The target is a WYL domain-containing protein from Oceanobacillus, and the sequence used here may be just one domain of it. The site of interest spans several β-strands and nearby loops.

Target sequence: MYPLLLHSVQQKEKVIMVYIDQQDIITQRTVQVVTIKSDSILAFCYFRKEIRLFHLDQILSVGKSSGRVRYGA

The binder is a nanobody (VHH) of 123 residues, which at the outset cannot be placed reliably on the target.

Starting sequence: QVQLQESGGGLVQAGDSLRLSCAASGRTSSIKEMGWFRQAPGKEREFVAASGYRTYYADSVKGRFTISRNNAKNTVYLQMNSLKPEDTAVYYCVASRFYSDPGDFDEGTADYWGQGTQVTVSS

Co-folded model of the target and the binder:
């Protein structure tokens, strides 16, 4: 996942991030990674229009947003 | 693989009600969240409603639309009351393998899409 996080920073590209919170609830969101720190990242959340901190050890997966659209056929 | 099939669209008059249904088939046990997007002619797709960990509505439909879900049938419903001409659009059923972050269900987080059902509201 680190290469995709780094790519998001360098190319200002969207990623879809799956994250587990302190209550073990797994959620996803579309973000652009702003800064990678030693144990966390700062990422811009497109829908919320705000920068949020995410702990690296709680990020379950990162994927490309452009490959996620599915049609019923 | 999950397949989504919408039904219930049609032509109605302003002020009428309409109920959309969407049935999921295939690997439905992986589905955490289902919802609806819509696209009016010449506009971008916009979020309407989602049902998963919580229920969310776009501001434009709050109080008029109600989303509900029957997990045993893997089916989501959209009850649309007090319809307006502005609600005219193709309505798409969507599903995701993950719950969305609160208020952050967007087009990129939906894993599966239906073909759409037309809703036309005449004045």
């Amino acid at each position: 996942m680190y290469p995709l996080l780094l790519h998001s920073v360098q190319q200002k590209e969207k990623v879809i991030m799956v994250y587990i919170d302190q209550q073990d609830i797994i959620t996803q969101r579309t973000v652009q990674v702003v800064t990678i720190k030693s144990d966390s990242i700062l990422a811009f959340c497109y829908f919320r229009k705000e920068i949020r901190l995410f702990h690296l050890d709680q990020i379950l997966s990162v994927g490309k947003s452009s490959g996620r659209v599915r049609y019923g056929a | 693989q999950v397949q989504l099939q919408e039904s219930g669209g049609g032509l109605v008059q302003a002020g009428d009600s309409l109920r959309l249904s969407c049935a999921a088939s295939g690997r439905t046990s992986s589905i955490k969240e289902m919802g609806w997007f819509r696209q009016a002619p010449g506009k971008e797709r916009e979020f309407v409603a989602a049902s998963g960990y919580r229920t969310y509505y776009a501001d434009s439909v709050k109080g008029r639309f109600t989303i509900s879900r029957n997990n045993a049938k893997n089916t989501v419903y959209l009850q649309m009351n007090s319809l307006k001409p502005e609600d005219t659009a193709v309505y798409y059923c969507v599903a995701s393998r993950f719950y969305s972050d609160p208020g952050d269900f967007d087009e990129g987080t939906a894993d599966y899409w239906g073909q759409g059902t037309q809703v036309t509201v005449s004045s």

Residues are numbered sequentially along each chain, not by an antibody scheme. All structures and binding outcomes here are computed rather than measured. Each round makes one change to the template, meaning the best design so far, and every change lies in the binder's CDR3 loop.

## Round 1: D104E

Suppose there is budget only for variants that improve binding. Does D104E qualify?

Prediction: It doesn't; computed binding goes down. The change keeps the negative charge and lengthens the side chain by one carbon. Neither version has a dependable pose, so contacts cannot explain the loss. The starting design remains the template.

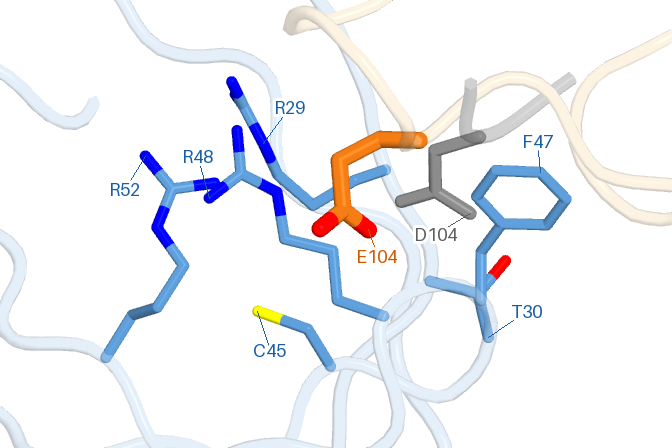
D104E is shown with target R29, T30, C45, F47, R48 and R52, with the old side chain gray, the new one orange and target residues blue. These views use one predicted model apiece and draw its polar contacts as dashes; only those that persist from model to model count as bonds in the text.

## Round 2: D101E

Does D101E hurt binding?

Prediction: Yes, it is expected to hurt. This is the same lengthening at another aspartate, and again both placements are too uncertain to supply a reason. D101 stays.

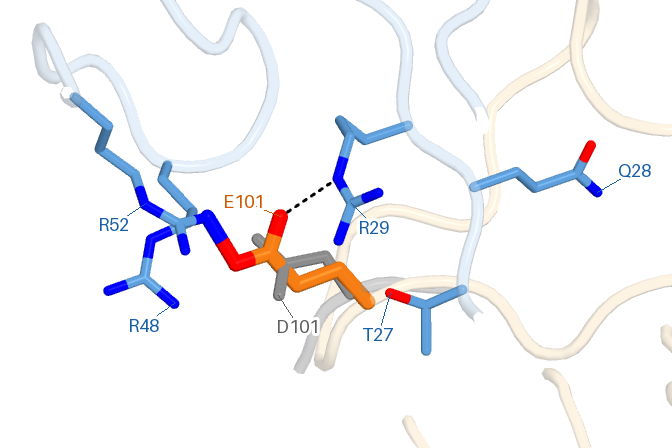
D101E is shown with target T27, Q28, R29, R48 and R52.

## Round 3: F105R

Does F105R make the binder–target association less stable?

Prediction: No, the modelled association becomes more stable. With a flexible, positive arginine replacing the aromatic ring, the binder gains a credible pose, in which R105 rests against target F47. Arginine can interact well with aromatic rings, which may contribute, though there are no reliable earlier contacts to compare. F105R enters the template.

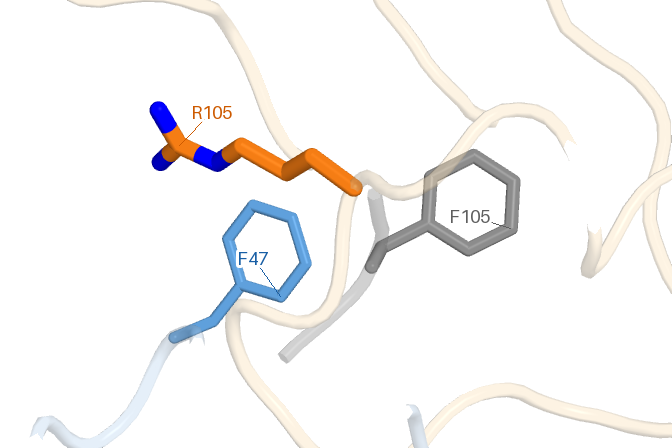
F105R is shown beside target F47.

## Round 4: T109L

How does the T109L variant bind compared with the template?

Prediction: It is expected to bind more tightly. Threonine touches target I16 and Q28 and makes a backbone hydrogen bond to Q28. Leucine keeps all this and also reaches target R29 and T30. The broader packing probably outweighs two losses: binder S96's hydrogen bond to target Q28, and binder D104's contact with target T30. T109L is carried forward.

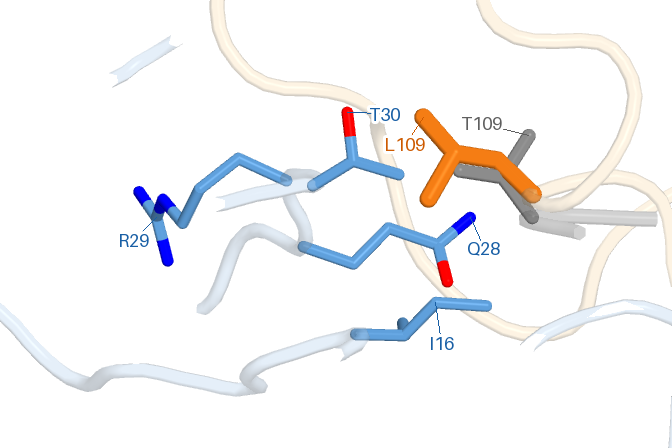
T109L is shown with target I16, Q28, R29 and T30.

## Round 5: G108D

If only improvements are worth paying for, does G108D qualify?

Prediction: It qualifies; predicted binding goes up. Glycine only grazes target I16 and S66. Aspartate forms a salt bridge with target K14, lies against S65 and makes a backbone hydrogen bond to R68. Pairing an acid with the lysine is a plausible source of the gain. G108D joins the template.

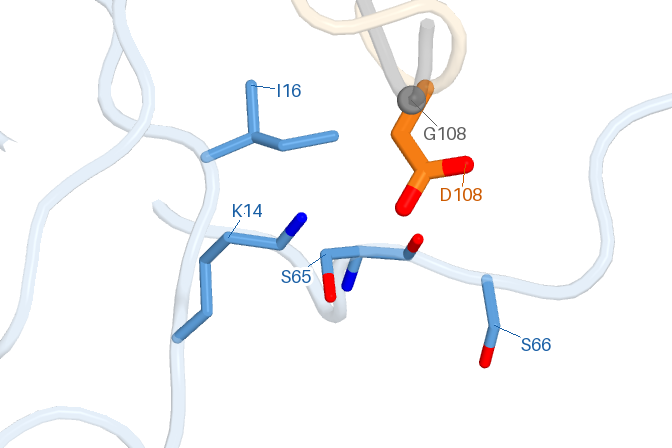
G108D is shown with target K14, I16, S65 and S66.

## Round 6: D106Q

Is D106Q harmful to binding?

Prediction: Yes, computed binding suffers badly. Binder D106 forms a salt bridge with target K14 and sits against T30 and F47. With the longer, neutral glutamine, the binder can no longer be placed with confidence, suggesting that the charge pair helps anchor the loop. D106 stays.

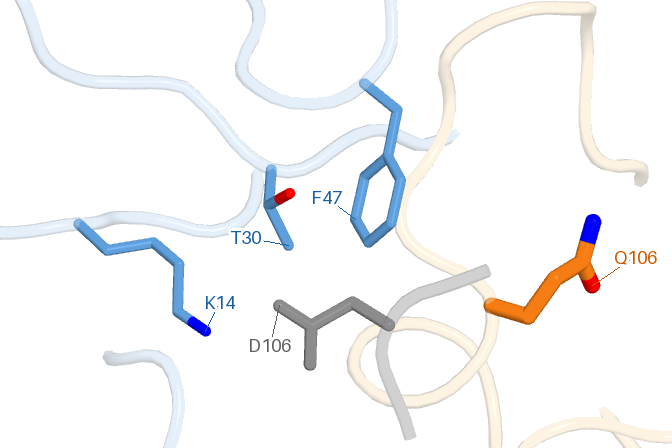
D106Q, laid onto the earlier design's pose, is shown with target K14, T30 and F47.

## Round 7: D101E

On the current template, does D101E destabilize the association?

Prediction: No, modelled stability is about the same. Either acid forms salt bridges with target R29, R48 and R52, leans on R29 and shares a backbone-to-backbone hydrogen bond with Q28. Glutamate also touches target F47, while binder D106 stops doing so. Binder S100 and D108 gain hydrogen bonds to target Q28 and S65, respectively, without evident benefit. The template keeps D101.

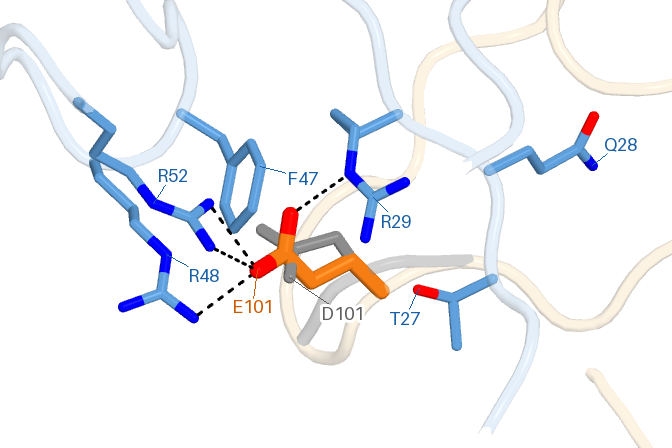
D101E is shown with target T27, Q28, R29, F47, R48 and R52.

## Round 8: S100G

How does binding with S100G compare with that of the template?

Prediction: The variant is expected to bind more weakly. Both residues merely brush target T27 and Q28, so local contacts do not explain the drop, but the binder shifts position. Glycine may make the loop too flexible. The change is dropped.

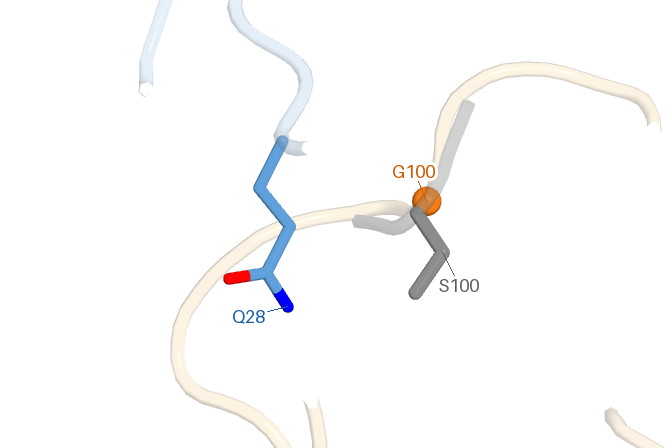
S100G is shown beside target Q28.

## Round 9: S100N

Would S100N earn a place in a budget reserved for better binders?

Prediction: It would; computed binding rises. Asparagine makes a hydrogen bond to target Q28, which serine hardly reaches, so its longer polar side chain seems to suit the gap. Elsewhere, binder Y53 in CDR2 meets target I25, and binder D104 loses a hydrogen bond to target T30. S100N is adopted.

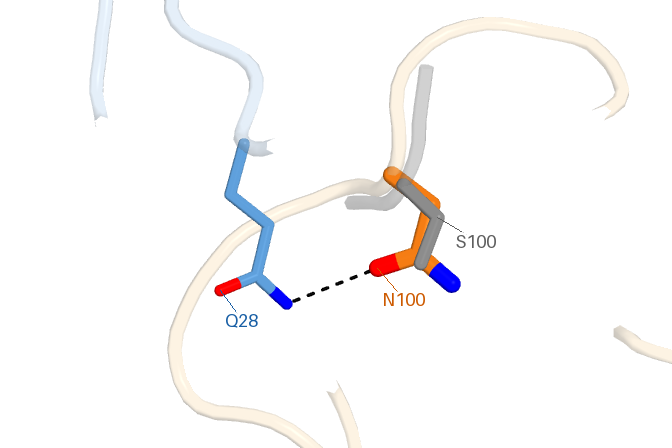
S100N is shown beside target Q28.

## Round 10: D101E

With N100 now next door in the binder, does D101E hurt binding?

Prediction: No, predicted binding is essentially unchanged. The salt bridges to target R29, R48 and R52 persist, as do the packing against R29 and the backbone bond with Q28. Binder D104 regains a hydrogen bond to target T30. Charge appears to matter more than length in this pose, and the template stands.

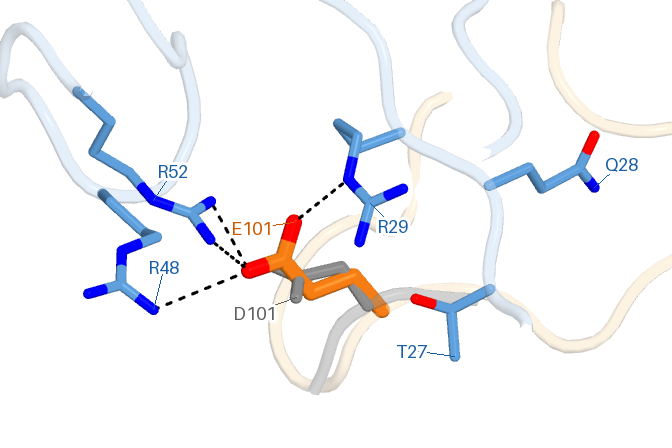
D101E is shown with target T27, Q28, R29, R48 and R52.

## Round 11: F98Y

Does F98Y make the complex less stable?

Prediction: No, its computed stability is much the same. Both rings lie against target V18, I26 and Q28, and the backbone hydrogen bond to Q28 survives. Tyrosine's added hydroxyl apparently finds no useful partner. F98 stays.

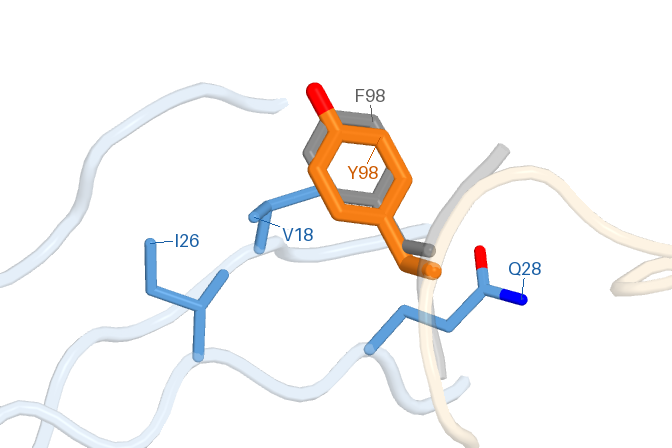
F98Y is shown with target V18, I26 and Q28.

## Round 12: N100D

How well does the N100D variant bind relative to the template?

Prediction: Its modelled binding is weaker. Aspartate retains the hydrogen bond to target Q28, and binder S96 even gains one to that residue, so the contacts do not account for the result. An extra negative charge beside binder D101 may be costly. N100 is retained.

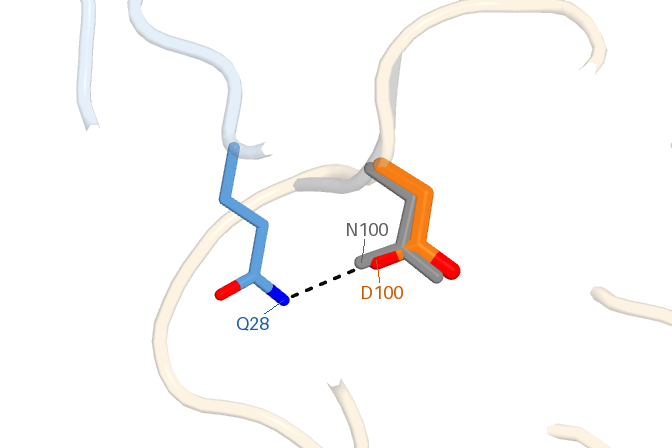
N100D is shown beside target Q28.

## Round 13: N100L

With funds only for stronger binders, does N100L make the cut?

Prediction: It doesn't; predicted binding falls steeply. Leucine's side chain cannot reproduce asparagine's hydrogen bond to target Q28, and no trustworthy pose remains. Together, the variants at this position suggest a preference for a neutral, polar side chain. The template is unchanged.

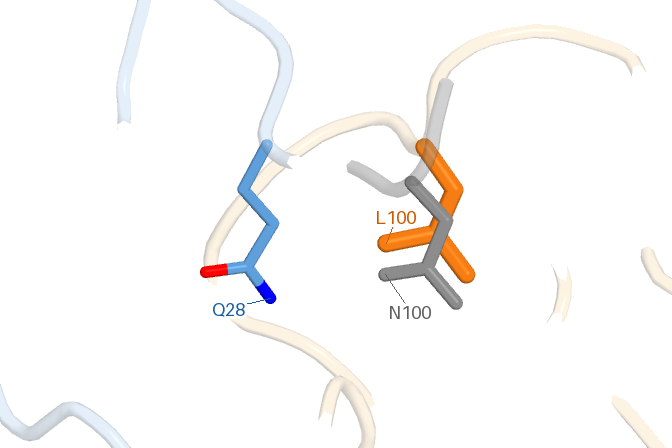
N100L is shown beside target Q28.

## Round 14: L109I

Does L109I impair binding?

Prediction: Yes, the computed loss is large. Isoleucine keeps the contacts with target I16 and Q28, including the backbone bond, but misses R29 and T30. The pose moves, breaking binder F98's backbone hydrogen bond to target Q28 and binder D106's hydrogen bond to target T30. New bonds from binder D104 to target T30 and binder D108 to target S66 do not compensate. Isoleucine branches closer to the backbone than leucine, so shape probably matters as well as hydrophobicity. L109 stays.

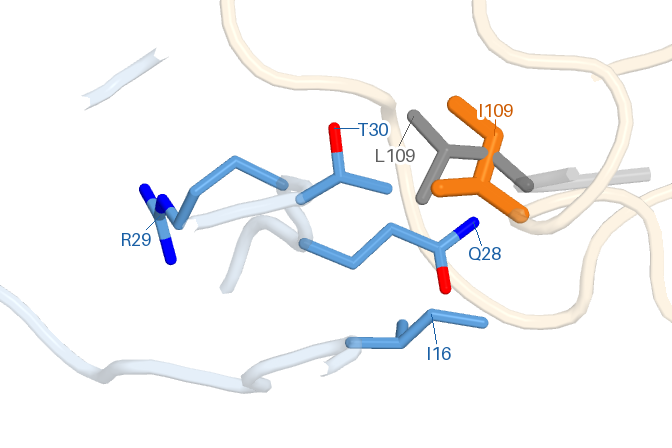
L109I is shown with target I16, Q28, R29 and T30.

## Round 15: D104I

Is the association less stable with D104I?

Prediction: Yes, it is modelled as less stable. Aspartate nestles against target R29 and F47 and hydrogen-bonds to the backbone of T30, whereas isoleucine holds no consistent contact. The binder shifts, bringing its P102 against target F47 and R48. Binder F98 loses its contact with target I26 and its backbone bond to Q28, and binder D101 loses its packing against target R29. The short acid may help position the whole loop, and it is kept.

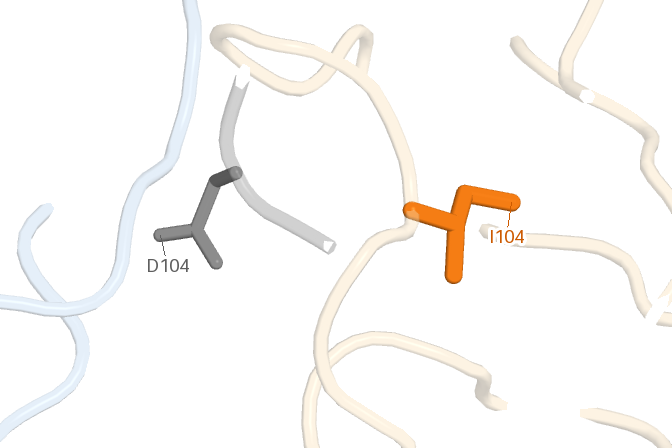
D104I is shown with the old binder laid onto the new pose and no target residue near enough to draw.

## Round 16: L109T

How does the L109T variant compare with the template in binding?

Prediction: It is expected to bind far more weakly. The restored threonine keeps its contact and backbone bond with target Q28, but leucine's contacts with I16, R29 and T30 vanish and the pose shifts. Like isoleucine, threonine branches near the backbone and probably lacks the reach. The template keeps L109.

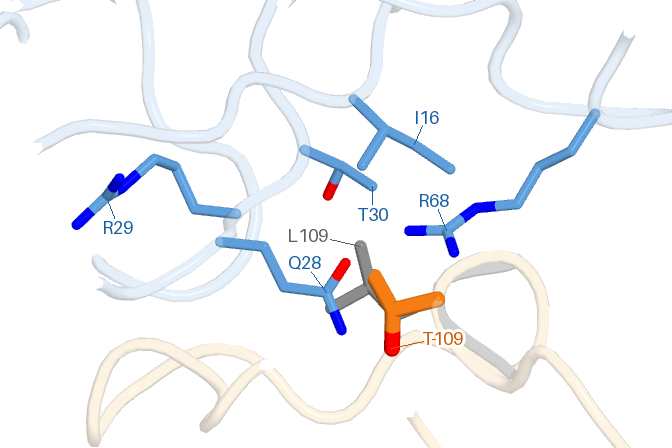
L109T is shown with target I16, Q28, R29, T30 and R68.

## What the target wants

The best design is the template from round 9, carrying S100N, F105R, G108D and T109L. It is predicted to bind far better than the start, with a confidently modelled interface.

Final sequence: QVQLQESGGGLVQAGDSLRLSCAASGRTSSIKEMGWFRQAPGKEREFVAASGYRTYYADSVKGRFTISRNNAKNTVYLQMNSLKPEDTAVYYCVASRFYNDPGDRDEDLADYWGQGTQVTVSS

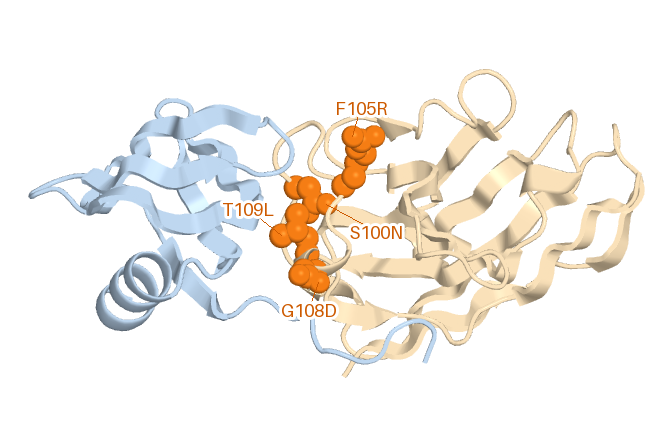
The final complex is shown with the target pale blue, the binder pale orange and side chains that differ from the start as orange spheres.

The predictions favor an interface carried by CDR3, with binder Y99 and D101 pairing backbone to backbone with target Q28. Outside that loop, binder Y53 and framework R45 touch target I25 and Y71, respectively.

They favor acids facing the target's positive charges: binder position 101 against target R29, R48 and R52, and aspartates at 106 and 108 against target K14. Near target F47, they prefer binder D104 and R105. Around target Q28, they favor an aromatic ring at binder position 98, asparagine at 100 and leucine at 109.

Tyrosine at 98 is tolerated, as is glutamate at 101 once the pose is established. The predictions argue against glycine or aspartate at binder position 100 and glutamate or isoleucine at 104, and most strongly against leucine at 100, glutamine at 106, and isoleucine or threonine at 109.